Editing a nanobody against a Bradyrhizobium cupin protein

The target, a cupin domain-containing protein from an unclassified Bradyrhizobium, or possibly one domain of it: MQQAVRDSSRIYEVERRSYYAARPGFRIAEMQISPTQCVPWHHHNEVQDTFYVISGKIRVTTRDPDEEVCLSVGQTYAVRPGRPHRVTNAGDSSAVFLVLQGLGDYDFVGLS

The starting nanobody: EVQLVESGGGLVQAGGSLRLSCVASGIDIDEDEVAWYRQPPGNERDWVATIVMEFTEYADSVKGRFTVSRDNAKNTLYLQMNSLEPEDTATYYCWDEDINIWGQGTLVTVSS

Co-folded model of the target and the binder:
Amino acid sequence: MQQAVRDSSRIYEVERRSYYAARPGFRIAEMQISPTQCVPWHHHNEVQDTFYVISGKIRVTTRDPDEEVCLSVGQTYAVRPGRPHRVTNAGDSSAVFLVLQGLGDYDFVGLS
Amino acid sequence: EVQLVESGGGLVQAGGSLRLSCVASGIDIDEDEVAWYRQPPGNERDWVATIVMEFTEYADSVKGRFTVSRDNAKNTLYLQMNSLEPEDTATYYCWDEDINIWGQGTLVTVSS
């Protein structure tokens, strides 16, 4: 059983991460992942994740219910609070995407 | 044991300056999202500023007067407070959002 962790930087590696907003209840991060990096299975207790693809392709896989969505440049997908999900690179080059997180207190609750 | 310890508080005249320190022990905070909050007497804690990597963001009430910085070699977060006003009177806390750890606080009193 994993304890909730408030910032994901200690759990997985990415090629680059930067921020456009970081204040109570709201975060906007830009992430770049290689074809072999991923955001592992997790959920958030309060925040919705909203993804927006800047370049490349990503795959968002969810549970409750089980779904798989591939996103290309300019496409978006939202994952409600509490819903387990994983983000993988769906292409053969680096993928760059925004994650908008809010409203609510940020945490990162891993599933394994 | 993981701890954050604030220091540098005290009594200062309006218009004056003060620098607060937040020293982390037991954990390296150099990539963590760390924030300053303050609790005015008889009121709730209010967000003051956030630092994560090179990104900083400030509450509107302190923009242009307060500067947050980090010295990773000393595992220390700073809050430089200039042009202090009586309404800046509060107990100031640092908070590591990644691991959800608060310091004990340092009191700042701004007299007119």

Residues are numbered sequentially along each chain, without an antibody numbering scheme. The site on the target includes a strand from Arg17 to Arg23, another strand bearing Arg27, the helical Arg10, and loop residues Arg6, Asp7 and Pro24. The binder's CDR2 lies along the first strand, CDR1 reaches Arg10 and Arg27, and CDR3 meets Arg6 and Asp7.

However plausible they seem, all structures and binding effects here are computed, not measured. Each variant is made from and compared with the best design so far, called the template.

The binder's Thr50 rests on the target's Ala22 and hydrogen-bonds to its backbone, while the binder's Asp98 makes a backbone hydrogen bond with the target's Arg6 and lies against the like-charged Asp7. Do T50V and D98E reduce predicted binding? Yes, they reduce it, and the variant has no reliable pose. Valine lacks threonine's hydroxyl and glutamate extends a negative charge near another, so either edit could be responsible. The starting design remains the template.

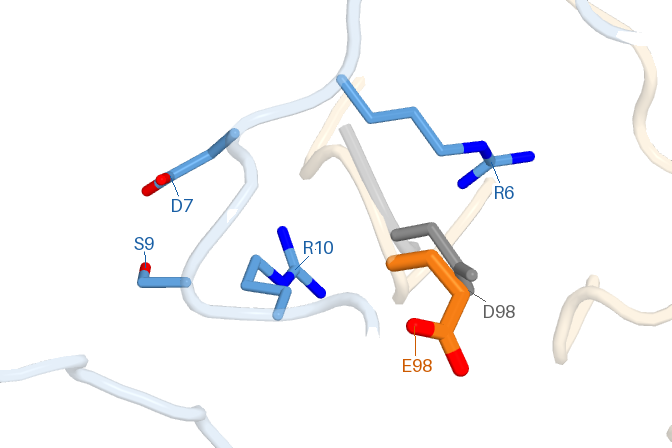
D98E near the target's Arg6, Asp7 and Arg10, with the old side chain gray, the new one orange and target residues blue. These views use one predicted model apiece and draw its polar contacts as dashes; a bond that most other predictions lack is treated as absent in the text.

In CDR2, Phe55 covers the target's Tyr19 through Ala22, and Glu57 forms a salt bridge with the target's Arg23 and a hydrogen bond to its Ala22 backbone. CDR3's Glu97 has a backbone hydrogen bond with the target's Arg6. Which direction does predicted affinity move with F55L, E57Y and E97R? Sharply downward, with no dependable placement. Losing a ring and two acids at an arginine-rich site offers several possible causes.

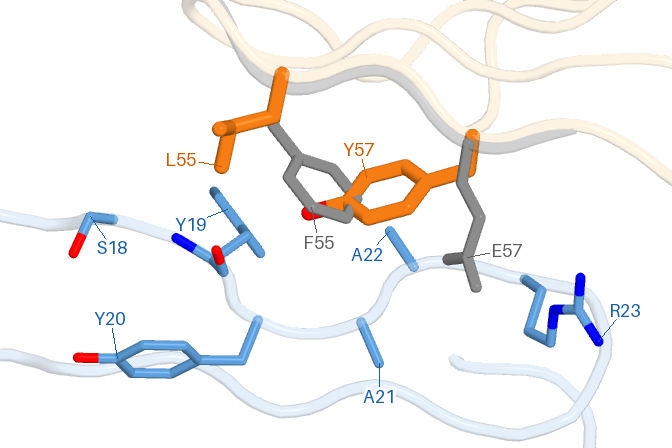
E57Y and F55L, laid onto the template's pose, beside the target's Ser18 through Arg23.

CDR1's Ile27 leans on the target's Arg10, with the binder's Phe55 and Glu97 placed as before. I27L, F55P and E97F: keep or toss, going by predicted binding? Toss; it worsens greatly, and the complex is left uncertain. Proline removes an aromatic ring and constrains the backbone, which may disturb CDR2, though the other edits could contribute.

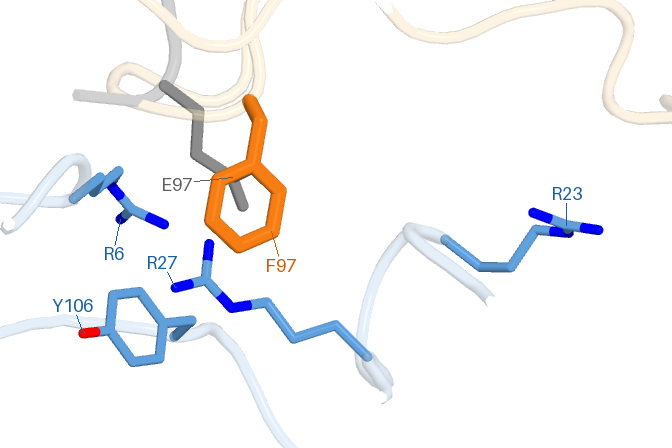
E97F near the target's Arg6, Arg23, Arg27 and Tyr106.

The binder's Glu57 still pairs with the target's Arg23 and bonds to its Ala22 backbone. Does E57F alone reduce predicted binding? No, it increases it, and this variant becomes the template. Phe57 lies across the target's Tyr19, Tyr20, Ala21 and Ala22, while the binder's Phe55 gives up Tyr20 and Ala21 and picks up Ser18. The binder's Ile99 now meets the target's Arg10, and its Thr50 loses the hydrogen bond to Ala22. Two rings covering the tyrosines and alanines of this strand apparently outweigh the lost polar contacts, perhaps by burying more nonpolar surface.

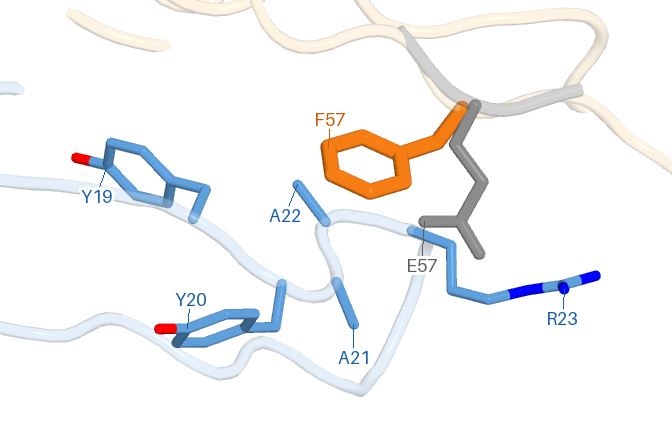
E57F beside the target's Tyr19 through Arg23.

The binder's Phe55 now sits on the target's Ser18 and Tyr19, its Phe57 on Tyr19 through Ala22, and its Ile27 on Arg10. Which way does expected affinity go with I27L, F55Y and F57P? Steeply downward, and no convincing pose emerges. Proline cannot cover the strand as a phenyl ring does, making it a likely cause, although it is not tested alone.

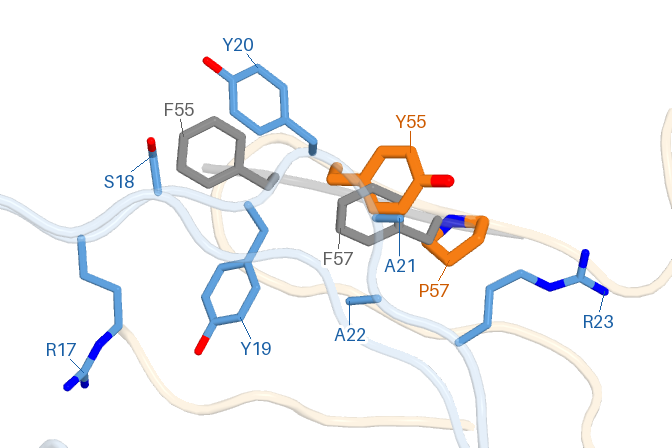
F55Y and F57P along the target's Arg17 through Arg23.

The binder's Val52, Phe55 and Phe57 all touch the target's Tyr19. V52G, F55E and F57Y: keep or toss? Toss; predicted binding is far worse, with no settled arrangement of the chains. Together the edits remove a side chain, add a charge and add a hydroxyl, probably leaving this nonpolar cluster less suited to the tyrosine.

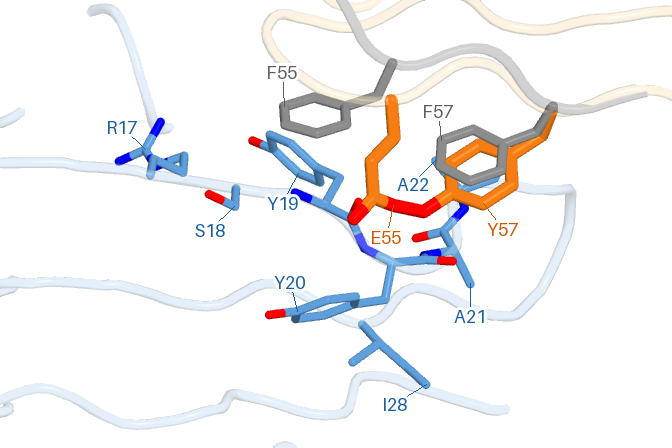
F57Y and F55E, overlaid on the template's pose, near the target's Arg17 through Ala22 and Ile28.

CDR1's Val34 has no consistent contact with the target, while CDR3's Glu97 forms a salt bridge with the target's Arg6 in this template. Do V34M and E97K reduce predicted binding? No, they increase it, and both carry forward. Met34 makes no consistent contact either, and Lys97 only grazes the target's Arg6 and Tyr106. The binder's Thr50 regains its hydrogen bond to the target's Ala22 backbone, while its Ile99 no longer packs against Arg10. The contacts do not clearly explain the gain, and neither edit can be credited alone, but this salt bridge appears dispensable.

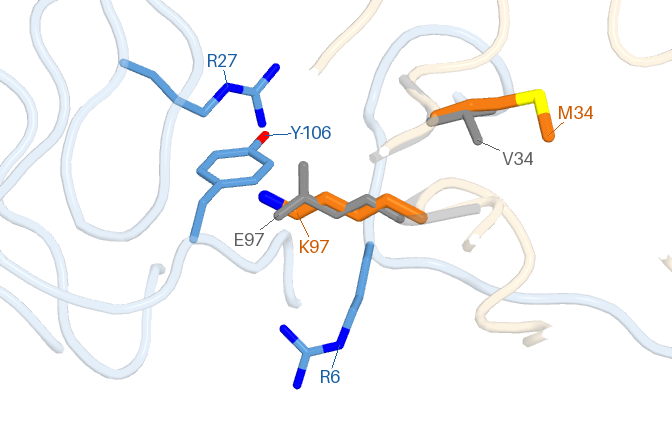
E97K and V34M, with the target's Arg6, Arg27 and Tyr106.

The binder's Val52 rests against the target's Tyr19. Which direction does modelled affinity move with V52I? Far downward, with no trustworthy pose, so the template stays. Isoleucine adds just one carbon. It may fit poorly in this particular background, but the contacts do not show why the loss is so large.

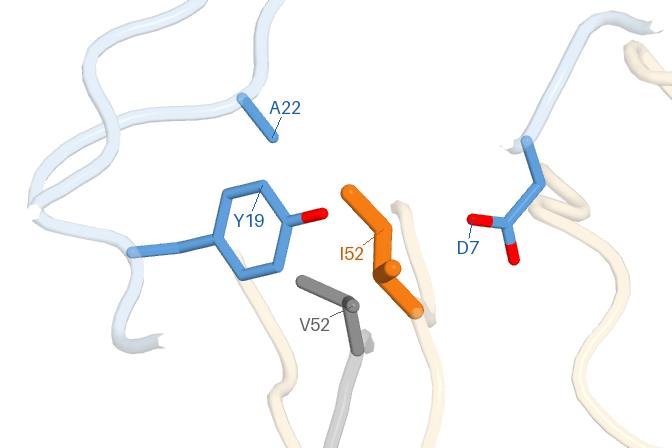
V52I near the target's Asp7, Tyr19 and Ala22.

The binder's Phe57 spans the target's Tyr19 through Ala22. F57H: keep or toss, as far as predicted binding goes? Toss; it worsens greatly, and the binder finds no clear position. Histidine is aromatic but smaller and more polar, which suggests that simply having a ring is not enough.

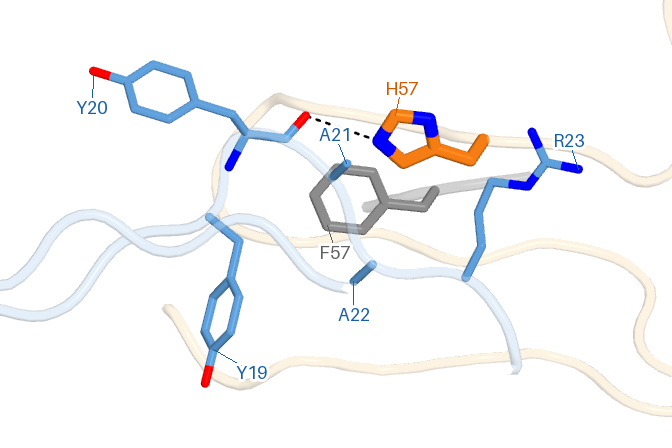
F57H beside the target's Tyr19 through Arg23.

Does F57Q, replacing that same ring on the target's strand, reduce predicted binding? Yes, severely, and the pose is again unresolved. A flexible amide probably offers too little flat, nonpolar surface. The starting glutamate does support a pose, but it can make a salt bridge with the target's Arg23 that glutamine cannot.

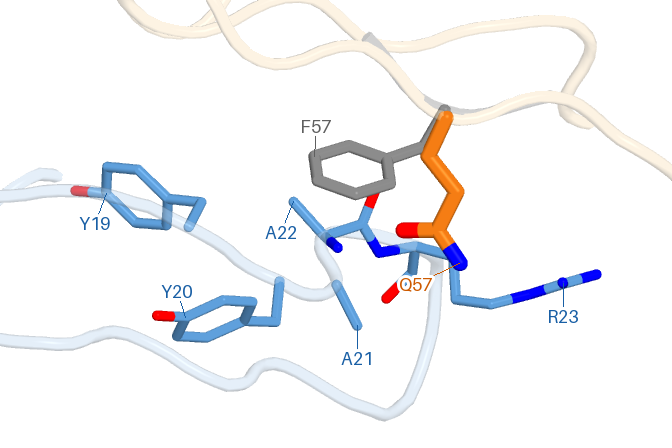
F57Q, placed on the template's pose, beside the target's Tyr19 through Arg23.

In this template, the binder's Met53 lies against the target's Arg17, and its Lys97 brushes Arg6 and Tyr106. Where does predicted affinity move with M53Y and K97A? A long way down, without a reliable complex. A rigid tyrosine may not fit where flexible methionine does, or lysine may matter more than its light contacts suggest. The pair cannot separate these possibilities.

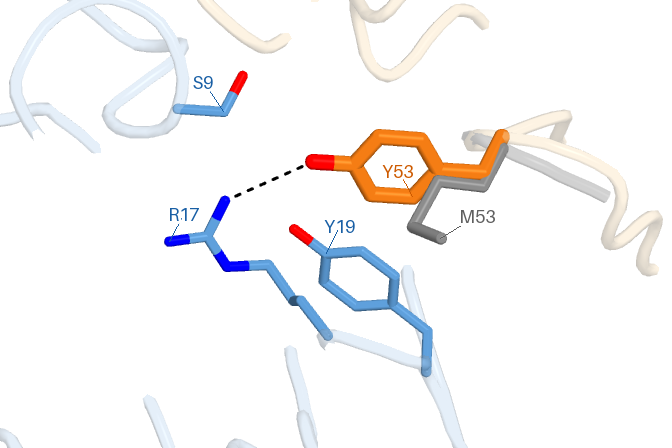
M53Y near the target's Ser9, Arg17 and Tyr19.

The binder's Asp28 has a backbone hydrogen bond with the target's Arg10, which its Ile99 just skims, and its Phe55 covers the target's Ser18 and Tyr19. D28T, F55L and I99G: keep or toss? Toss; expected binding falls heavily, and placement is uncertain. This is another loss involving F55L, consistent with a need for the ring, though removing an acid near arginine or loosening CDR3 with glycine could also hurt.

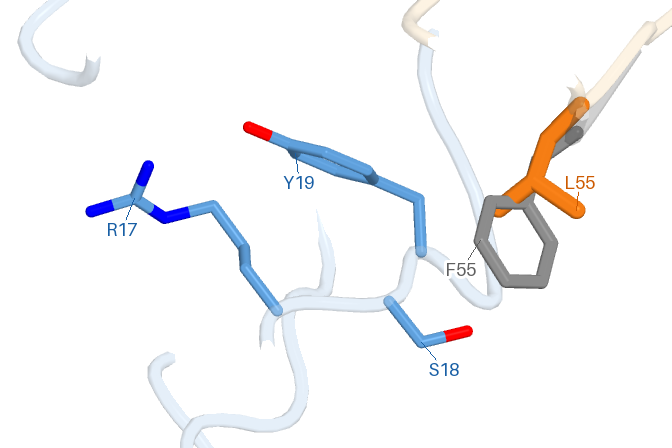
F55L beside the target's Arg17, Ser18 and Tyr19.

The binder's Val52 and Phe57 share the target's Tyr19, with Phe57 continuing along to Ala22. Do V52L and F57I reduce predicted binding? Yes, by a wide margin, leaving no credible pose. Both replacements are hydrophobic, so shape is the likelier problem: branched isoleucine lacks a flat face, and leucine fills space differently from valine.

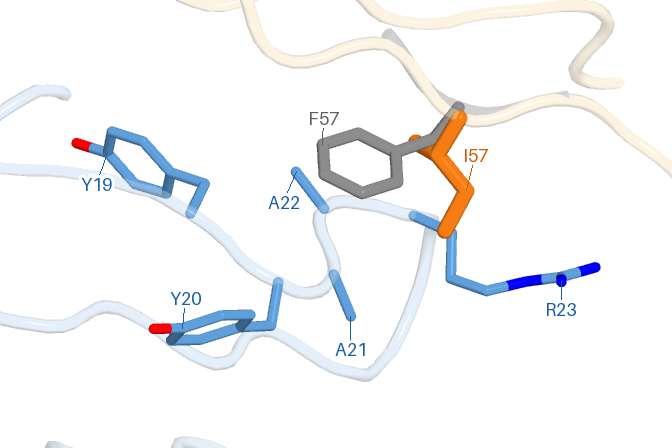
F57I, superimposed on the template's pose, beside the target's Tyr19 through Arg23.

While the binder's Val52 contacts the target's Tyr19, its Tyr58 and Ile99 only graze the target's Arg23 and Arg10, respectively. Which direction does predicted affinity move with V52I, Y58F and I99K? Upward, and all three enter the template. Ile52 stays on the target's Tyr19, which the binder's Met53 now joins, and Phe58 still only grazes Arg23. Lys99 sits near the like-charged Arg10, and the binder's Asp28 loses its hydrogen bond to that arginine.

Fuller coverage of the target's Tyr19 may explain the gain, but no single edit can claim it. Since V52I alone is predicted to be very harmful, its effect seems to depend on the accompanying edits.

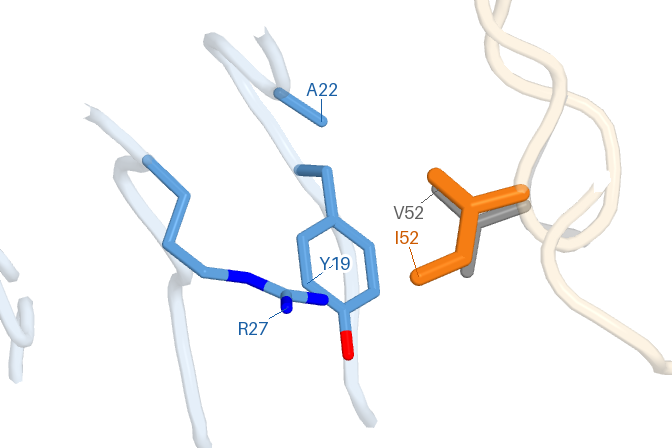
V52I with the target's Tyr19, Ala22 and Arg27.

The binder's Phe57 still covers the target's Tyr19 through Ala22, and its Lys97 now lies near the target's Arg27. F57Y and K97R: keep or toss? Toss; computed binding is much worse, with no well-defined pose. The added hydroxyl may be hard to accommodate against the strand, or a bulkier positive group may sit badly beside arginine.

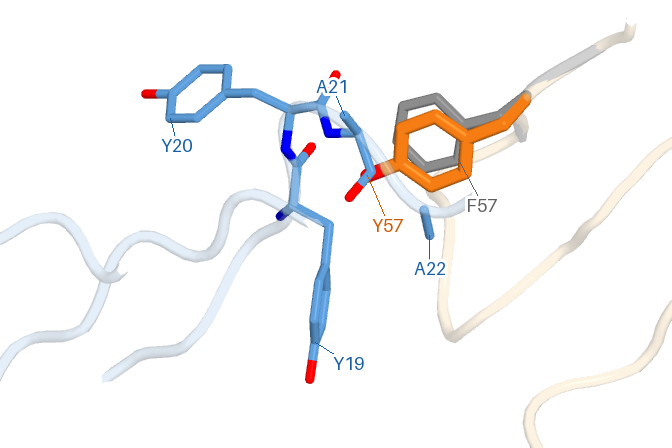
F57Y, laid onto the template's pose, against the target's Tyr19 through Ala22.

CDR1's Glu33 forms a salt bridge with the target's Arg27, and CDR2's Phe57 lies on the strand. Do E33I and F57M reduce predicted binding? Yes, drastically, and the docking becomes unreliable. Isoleucine cannot pair with a charge and methionine lacks the broad ring, so either loss could account for it.

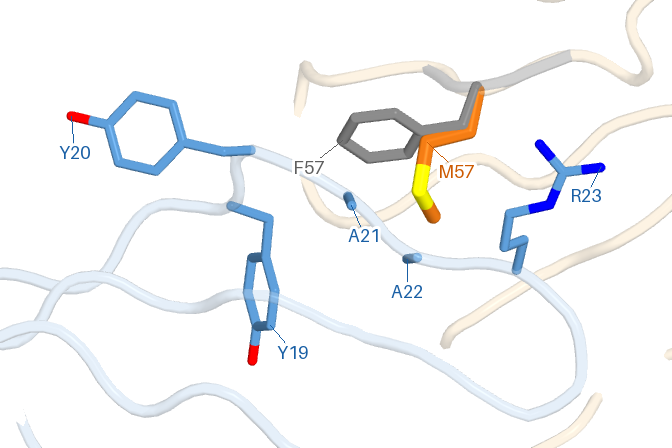
F57M, shown on the template's pose, beside the target's Tyr19 through Arg23.

Which way does expected affinity move with F57A, which replaces the binder's ring over the target's Tyr19 through Ala22 with a methyl group? Far downward, with no firm pose. Because the edit stands alone and mostly removes atoms, it is direct evidence that the predicted interface relies on this ring.

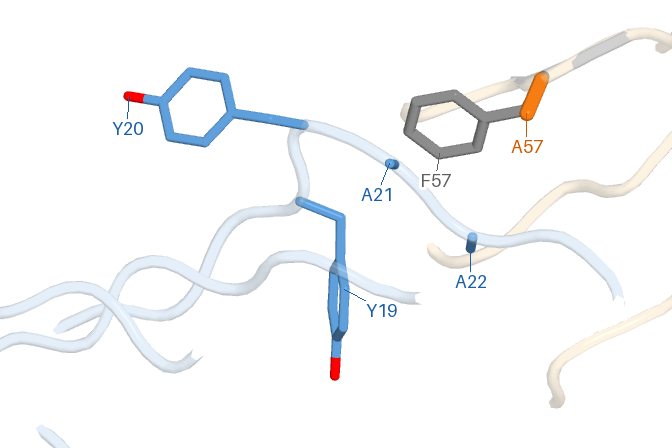
F57A, overlaid on the template's pose, facing the target's Tyr19 through Ala22.

The binder's Ile52 touches the target's Tyr19, and its Phe55 touches both Ser18 and Tyr19. I52W and F55N: keep or toss? Toss; predicted binding worsens greatly, and the binder's position is unclear. Tryptophan may crowd the cluster, while the small, polar asparagine would probably cover less of the tyrosine.

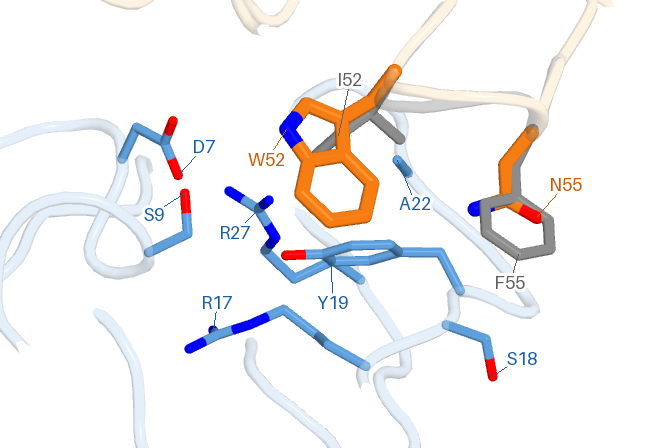
I52W and F55N, placed on the template's pose, near the target's Arg17, Ser18, Tyr19 and Ala22.

The binder's Phe55 and Phe57 together cover the target's Ser18 through Ala22, and its Lys97 neighbors the target's Arg27. Do F55E, F57Y and K97R reduce predicted binding? Yes, steeply, again without a dependable pose. F57Y and K97R already fare badly as a pair, so the result says little about F55E except that it does not rescue them.

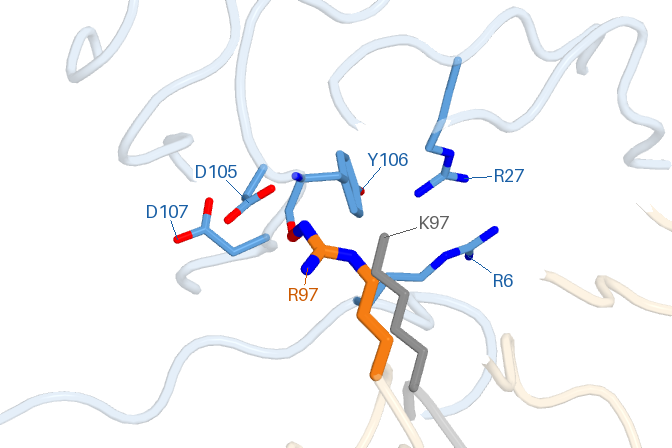
K97R near the target's Arg6, Arg27 and Asp105 through Asp107.

The best design overall carries V34M, V52I, E57F, Y58F, E97K and I99K. It is predicted to bind far better than the start, although its modelled interface is only moderately confident.

Its sequence: EVQLVESGGGLVQAGGSLRLSCVASGIDIDEDEMAWYRQPPGNERDWVATIIMEFTFFADSVKGRFTVSRDNAKNTLYLQMNSLEPEDTATYYCWDKDKNIWGQGTLVTVSS

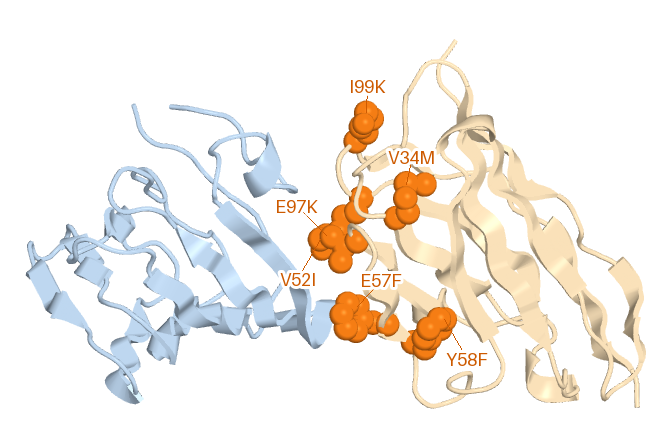
The whole final complex, with the target pale blue, the binder pale orange and side chains that differ from the start as orange spheres.

Above all, the predictions favor nonpolar CDR2 side chains along the target's Arg17 through Ala22, centered on Tyr19. Phenylalanine at binder position 57 has the strongest support: it improves on glutamate, and histidine, glutamine and alanine each do far worse alone. Phe55 and Met53 also seem worth keeping, though neither is edited in isolation. Position 52 suits valine, or isoleucine when Phe58 and Lys99 accompany it.

Around this cluster, the favored design keeps the binder's Thr50 bonded to the target's Ala22 backbone, its framework Trp47 against Arg23 and Pro24, and its acidic Asp32 and Glu33 paired with Arg10 and Arg27. These contacts are not tested individually. Charge matching appears less strict in CDR3, where Lys97, Asp98 and Lys99 all sit near like charges on the target, tolerated but not shown to help.

The predictions argue against shrinking either phenylalanine or making it more polar, and against assuming that a conservative edit near the target's Tyr19 is safe.